The target is a CHRD domain-containing protein from Sandaracinus amylolyticus.

Target sequence: MIGLAVVGCGDDDEDAAFTSMLSLTTVEEVPVCPAAGADAMGSGDVLIDADGTSIRVMNLFYSGLSGPATAGHIHFGDRGEAGPVILPFADVTSPIDETFTAADYPASPPEGAPADFTAFVDAVRRGETYVNIHTEACAPGEIRAQIE

Starting nanobody, numbered sequentially rather than by an antibody scheme: QVQLQESGGGLVQAGGSLRLSCAASGSISSKYDMGWYRQAPGKEREFVAGITSDGTTNYADSVKGRFTISRDNAKNTVYLQMNSLKPEDTAVYYCAVSTGGGGLAGFEDPNLVDYWGQGTQVTVSS

Backbone model:
């Protein structure tokens, strides 16, 4: 008789890749940009592989911005807070598809930020990071989604 | 990715001068701000000076009249001339680049700096 032992339970689930569906909105920004486009929005996905060696932002579309996107990033910060840039996107042309590895992590991270890429991946999994898109009219950011 | 290479730090006597340089390389958008932050031991990183691509400048109050920022757009290089140095100017000086727009007000927010250099030590002795 096989007992109620939980040996092996959840092994494959614990090795699963992390995924997050993004819904970028103006109201998630801190501060909310008064000049944001009335219908500004975006959507996309974040994927972390099972080994935690890459972060991919993919299928990131946006529309209705106040002007051309000037920058896009992954920031370190909790929902409702503004935090520092950690991973800038090289190309903000919609759709955005960017893959980051340890080679992309800042050599001199901002104070309070995770010390390296591995620690940053853990912060992403904990919901301590967000994606946003910046415009000239909305320098702190126009649309934002927490990665969770 | 953008790479930032700083130079010109060192040890100097109070009242002396140093000139810092920072060259940016790699793929940069056509519009970006450059500048300098500094961090003394046990303190937060603080804004020192910034300059837009069209040459508009701003300075922290503590350095106004003593420090001068300039840039050479053909070389993607920013300079900080530091005169009348004081012991309280002792810090690691970081080159910073922001491409997000918003002018110097955005650059003065360290959360909007896109790229940081590794820093160069400036030590001012009495």
């Amino acid at each position: 008789m096989i007992g109620l032992a939980v040996v092996g339970c959840g092994d494959d689930d614990e090795d699963a890749a992390f995924t997050s569906m993004l819904s970028l909105t103006t109201v998630e920004e801190v501060p909310v940009c008064p000049a944001a486009g009335a219908d500004a929005m975006g959507s996309g996905d974040v994927l972390i592989d099972a080994d935690g060696t890459s972060i991919r932002v993919m299928n990131l579309f946006y529309s209705g911005l106040s002007g051309p996107a000037t920058a896009g990033h992954i920031h370190f910060g909790d929902r409702g807070e503004a935090g520092p840039v950690i991973l800038p996107f090289a190309d903000v042309t919609s759709p955005i598809d960017e893959t980051f590895t340890a080679a992309d992590y800042p050599a001199s991270p901002p104070e309070g930020a995770p010390a390296d890429f591995t620690a940053f991946v853990d912060a992403v999994r904990r919901g301590e990071t967000y994606v946003n898109i910046h415009t000239e009219a909305c320098a702190p950011g126009e649309i934002r989604a927490q990665i969770e | 990715q953008v790479q930032l290479q700083e130079s010109g730090g060192g040890l100097v006597q109070a009242g002396g001068s140093l000139r810092l340089s920072c060259a940016a390389s790699g793929s940069i958008s056509s519009k970006y701000d450059m500048g300098w932050y500094r961090q003394a031991p046990g303190k937060e990183r603080e804004f020192v000076a910034g300059i837009t691509s069209d040459g508009t400048t701003n300075y922290a109050d503590s350095v106004k009249g003593r420090f001068t920022i300039s840039r050479d757009n053909a070389k993607n290089t920013v300079y900080l001339q530091m005169n009348s140095l004081k012991p309280e100017d002792t810090a690691v000086y970081y080159c910073a680049v922001s491409t997000g727009g918003g002018g110097l007000a955005g650059f003065e927010d360290p959360n909007l700096v896109d790229y940081w250099g590794q820093g160069t030590q400036v030590t001012v002795s009495s």

All structures and outcomes here are computed, not measured, with each swap judged by how a structure prediction model scores the interface.

The first mutant, G101→H + N111→S + V113→G + Y115→R, is far inferior to the starting design by the score. All four swaps lie in CDR3, the binder's third hypervariable loop. Originally, N111 hydrogen-bonds to the backbone of target A82 and V85 and rests against target G83 and P84, while Y115 lies against target P88. G101 and V113 only graze the target. The model cannot place the mutant reliably, so no single swap can be blamed, and the starting design remains the running best.

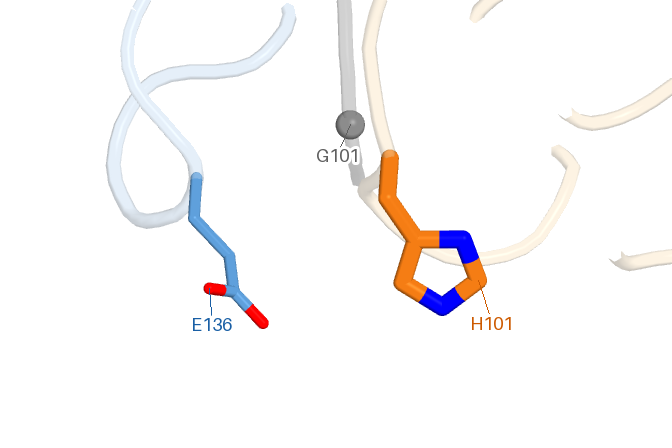
G101→H near target E136, overlaid on the earlier pose, with the old residue gray, the new one orange and target residues blue. These views use one predicted model apiece and draw its polar contacts as dashes; the text goes by what most predictions agree on, which may be fewer bonds.

With G100→R + D114→F, predicted affinity falls steeply. In the running best, the backbone of G100 hydrogen-bonds to target T70, and D114 both hydrogen-bonds to and leans on target H73. A phenylalanine side chain cannot make that bond, and arginine adds bulk where there was none. Either could matter, but there is no dependable pose to inspect.

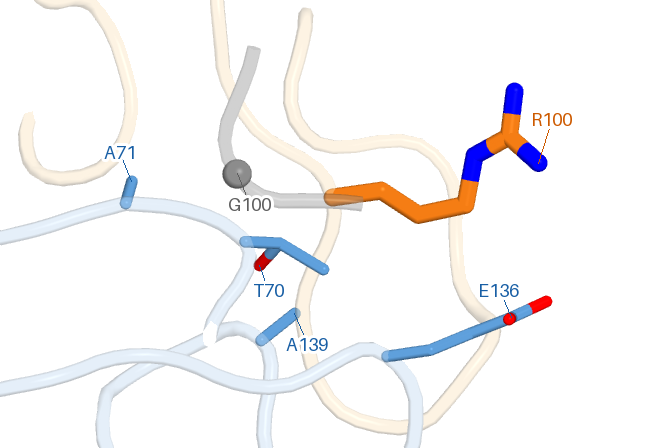
G100→R on the earlier pose, beside target T70, A71, E136 and A139.

The single swap G102→Q is predicted to diminish binding. The glycine only brushes target E136 and A139, whereas glutamine settles against A139. Elsewhere, binder L112 gains contact with target A139, and binder D114 gains target P88 but stops packing against target H73. That loss may outweigh the gains: new contacts do not necessarily improve an interface.

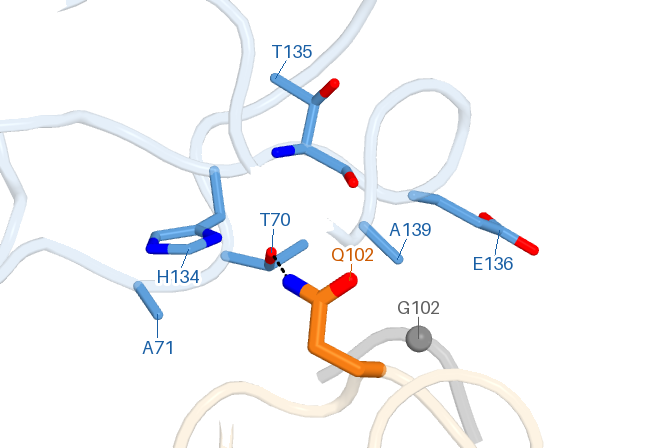
G102→Q among target T70, A71, H134 and A139, with the old binder laid onto the new pose.

G102→L + L112→W + D114→R + Y115→K is much less likely to bind, by the model. It replaces the leucine against target P140 and the tyrosine against target P88, and reverses the charge facing target H73. Arginine is a poor substitute for a hydrogen-bond acceptor, although without a trustworthy pose this is only one possible cause.

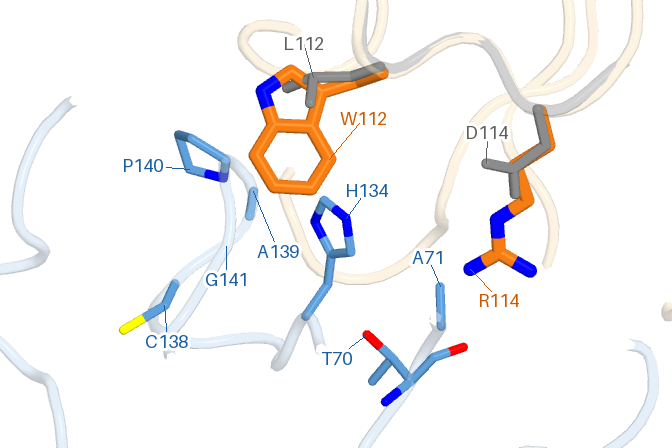
D114→R and L112→W on the earlier pose, with target T70, A71, H134, A139 and P140.

Predicted affinity rises with G102→Q + D114→E. Q102 makes only glancing contacts, with target T70, A71, H134 and A139. E114 keeps the hydrogen bond to target H73 and packs against both H73 and P88. Since G102→Q alone is unfavorable, the glutamate accounts for the turnaround, at least alongside Q102. Its extra methylene plausibly lets it span both target residues while keeping a carboxylate at the histidine. This mutant becomes the running best.

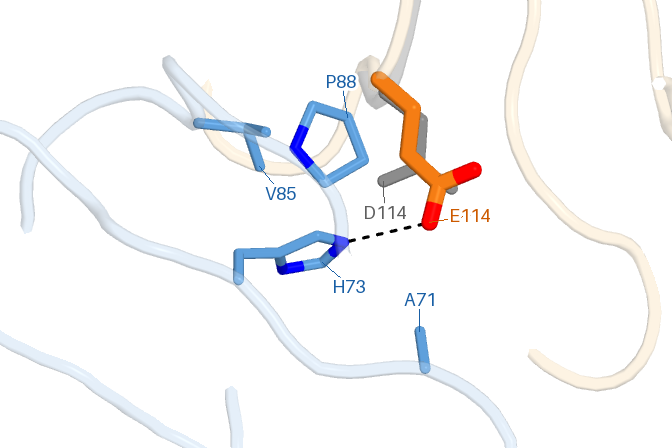
D114→E beside target A71, H73, V85 and P88.

Against that design, T52→S + Q102→L + F107→L + E114→D is inferior by the score. Binder positions 52, in CDR2, and 107, in CDR3, have no lasting target contact before or after, and L102 rests on target A139. The restored aspartate still hydrogen-bonds to target H73 but packs only against P88. This echoes G102→Q alone and supports the idea that reach matters at 114, though the other swaps may contribute.

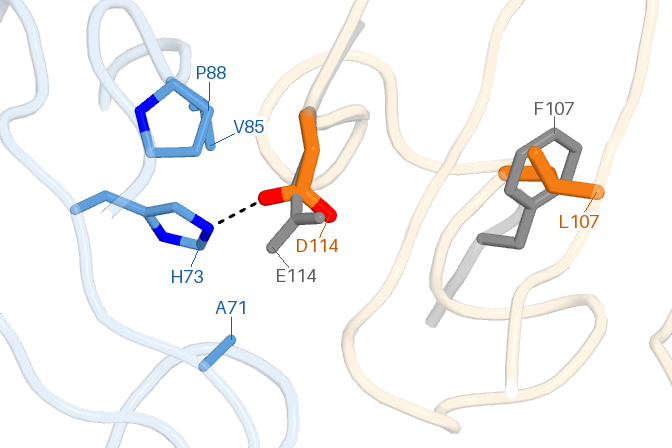
E114→D and F107→L, shown with target A71, H73, V85 and P88.

Predicted affinity decreases sharply for G100→F + G101→D + N111→R + L112→Y. Two glycines that skim target T70 acquire side chains, and larger residues replace N111 on the target's A82–V85 stretch and L112 on target P140. Crowding or reduced loop flexibility could be responsible, but the predicted complex is too uncertain to tell.

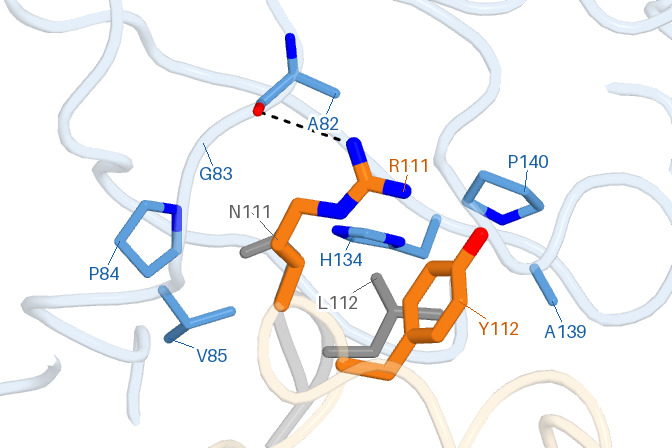
N111→R and L112→Y with target A82 to V85, H134, A139 and P140.

N111→D + L112→M + V113→I + E114→S is predicted to diminish binding greatly. M112 adds contact with target H134, and I113 still just grazes target V85. However, D111 loses the hydrogen bond to the backbone of target A82, perhaps because aspartate lacks the donor group of asparagine. The short S114 keeps target P88 but loses H73. These polar losses are the likeliest explanation.

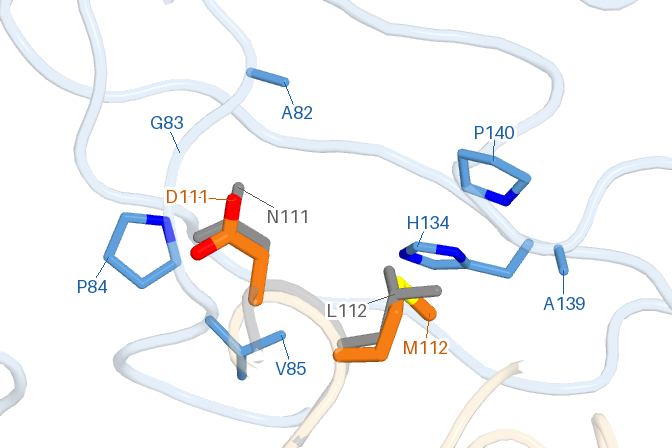
N111→D and L112→M alongside target A82 to V85, H134 and P140.

By the model, N111→S + L112→E is less likely to bind. Serine retains target P84 and the backbone bond to V85 but gives up A82 and G83. Glutamate trades leucine's nonpolar contact with target P140 for a scatter of faint ones. Binder framework residues R45 and Y94 make new contacts around target S108, which apparently do not compensate.

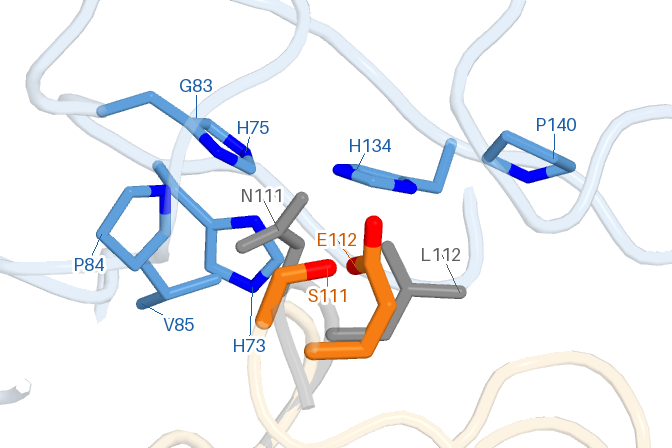
N111→S and L112→E near target H75, G83, P84, V85 and P140.

G106→A is predicted to boost binding. The CDR3 glycine lightly touches target A139, and the alanine has no persistent target contact, so contacts do not explain the gain. Alanine restricts the backbone more than glycine does and might steady the loop, but that is conjecture. A106 joins Q102 and E114 in the running best.

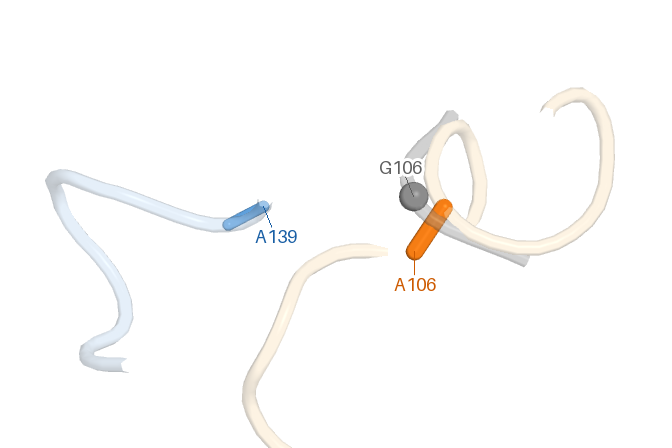
G106→A shown with target A139.

For G100→Q + L112→A, predicted affinity falls. G100 makes no regular contact in the running best, while Q100 reaches target A71 and hydrogen-bonds to target H134. Alanine at 112, meanwhile, loses leucine's contact with target P140. Uncovering that proline may cost more than the new bond returns, though the two swaps are not tested separately.

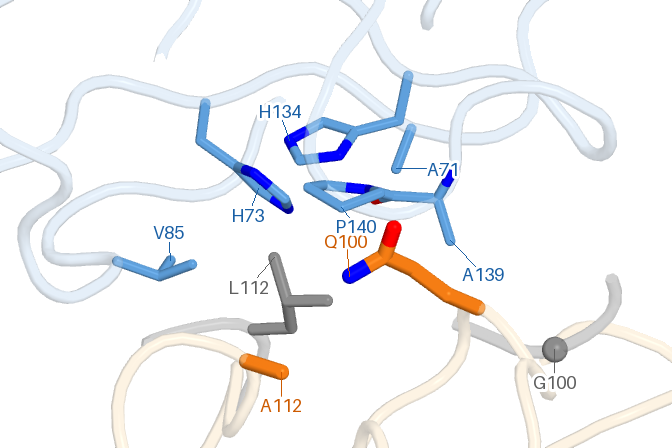
G100→Q and L112→A with target A71, H134, A139 and P140.

K31→N + T52→S + T99→S + L112→V is superior by the score. Binder positions 31, in CDR1, and 52 have no lasting target contact, and S99 brushes target T70 and A71 just as threonine does. V112 sits lightly among target V85, H134, A139 and P140 instead of pressing on P140. Binder Q102 gains packing against target A139, while binder N111 loses its backbone bond to target V85. These mixed changes single out no cause, and all four swaps pass into the running best.

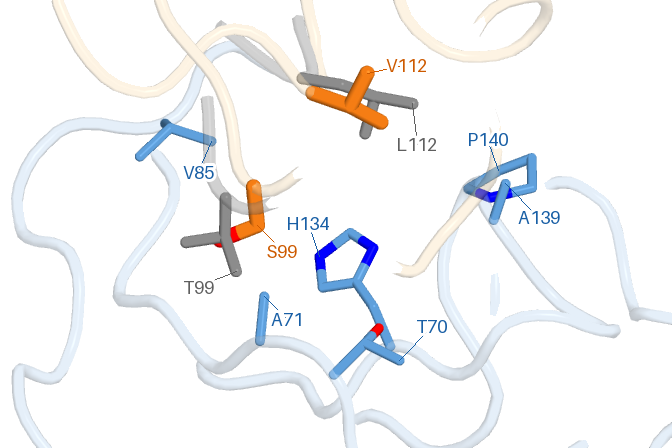
L112→V and T99→S with target T70, A71, V85, H134, A139 and P140.

On its own, E114→M makes predicted affinity decrease drastically, and the model no longer finds a credible pose. Methionine is roughly as long as glutamate but has no carboxylate to hydrogen-bond with target H73. Length alone therefore seems insufficient between target H73 and P88, where the polar tip appears to be needed too.

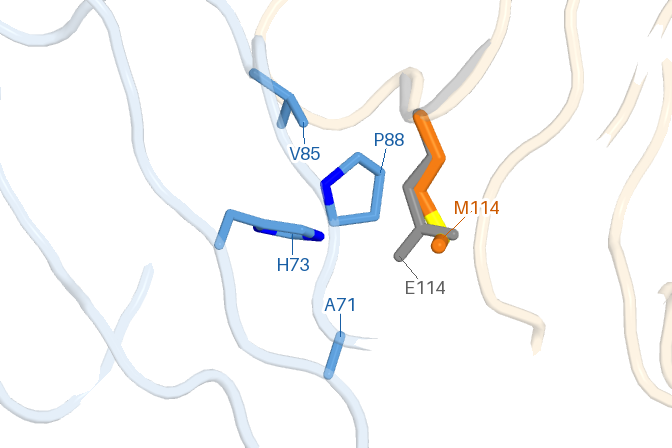
E114→M overlaid on the earlier pose, with target A71, H73, V85 and P88.

N111→Q is far inferior by the score. In the running best, N111 lies against target G83 and P84, now without its original hydrogen bonds. Glutamine shifts that contact to A82 and G83, and binder Q102 loses its packing against target H134. The amide is the same, so the extra methylene probably spoils the fit. The lengthening that helps at binder position 114 does not transfer to 111.

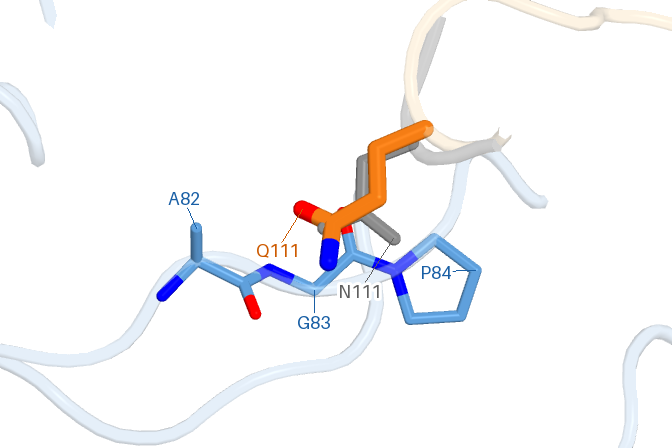
N111→Q beside target A82, G83 and P84.

The mutant N111→S + V112→Y + E114→L + Y115→L is far less likely to bind, by the model, which cannot settle on a placement for it. Leucine at 114 removes the group that bonds to target H73, much as methionine does. The smaller residues that would face target P84 and P88, and the bulkier one near P140, may add to the damage.

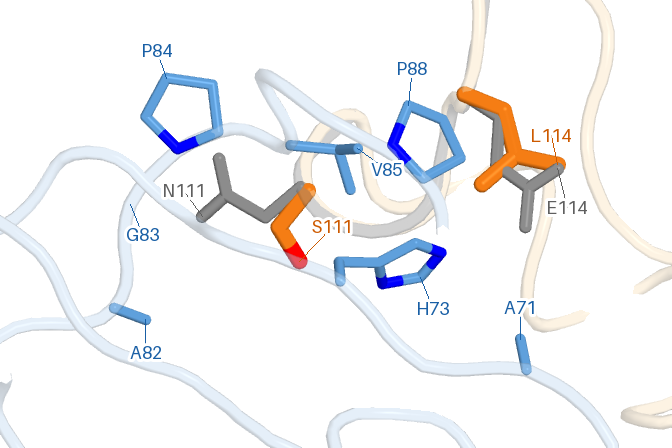
E114→L and N111→S on the earlier pose, with target H73, A82 to V85 and P88.

Predicted affinity falls a long way with G101→R + D109→S + N111→Y + V113→W. Y111 covers target A82, G83 and P84, but R101 and W113 remain marginal contacts despite their size, and S109 loses a faint touch on target P140. Binder Q102 also stops packing against target H134 and A139. The added bulk may displace CDR3 from that patch.

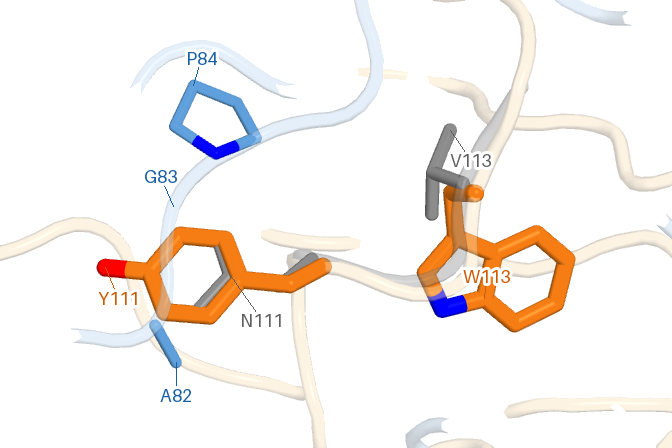
N111→Y and V113→W with target A82, G83 and P84.

N111→M + E114→Y is predicted to diminish binding severely. The original residues meet target G83 and P84, and H73 and P88, respectively, and the mutant yields no reliable structure for comparison. The tyrosine is a reasonable suspect, since every mutant so far without an acid at binder position 114 fares very poorly.

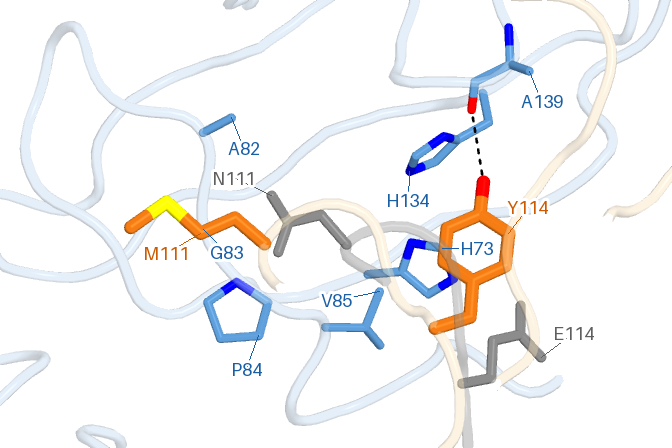
E114→Y and N111→M with target H73, A82 to V85, H134 and A139.

With N111→M alone, predicted affinity decreases, though less than for the pair, which implicates E114→Y in that larger drop. Methionine lies against target G83 and P84 just as asparagine does, so the contacts do not explain the loss. A compact polar side chain may simply suit this target loop better. The running best is unchanged.

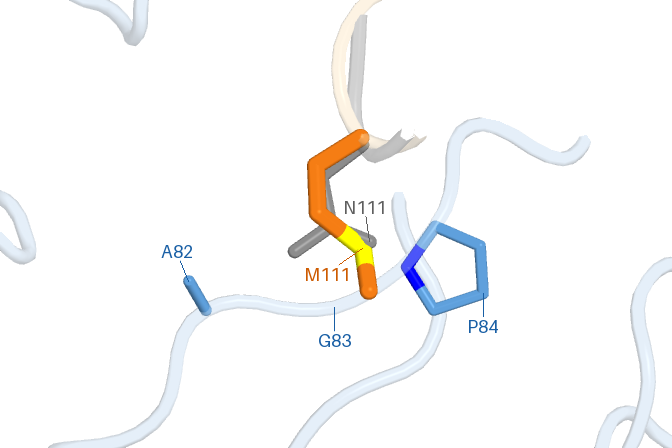
N111→M next to target A82, G83 and P84.

The best design overall carries K31→N + T52→S + T99→S + G102→Q + G106→A + L112→V + D114→E. It is far superior to the starting design by the score, and the model is confident in its interface.

Its sequence: QVQLQESGGGLVQAGGSLRLSCAASGSISSNYDMGWYRQAPGKEREFVAGISSDGTTNYADSVKGRFTISRDNAKNTVYLQMNSLKPEDTAVYYCAVSSGGQGLAAFEDPNVVEYWGQGTQVTVSS

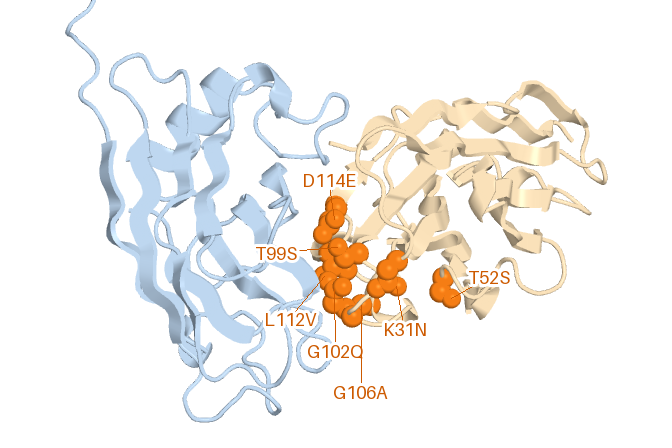
The whole final complex, with the target pale blue, the binder pale orange and side chains that differ from the start as orange spheres.

Against this target, the predictions favor an interface carried mainly by CDR3. The clearest preference is for glutamate at binder position 114, which hydrogen-bonds to target H73 while packing against H73 and P88. Asparagine is preferred at binder position 111, against target G83 and P84, where glutamine and methionine each lower predicted affinity on their own. Binder Q102 rests on target T70, H134 and A139, though it appears in improved designs only alongside E114. Binder Y115 supplies an aromatic ring at target P88, but is never tested alone. In the framework, binder Q39 hydrogen-bonds to target E111 and binder W116 lies on target P110, and neither is varied.

Around those contacts, the predictions favor alanine at binder position 106 and are compatible with a modest aliphatic residue, valine or leucine, at 112. They argue against removing the acid at 114, replacing the asparagine at 111, or loading CDR3 with several bulky or charged side chains at once.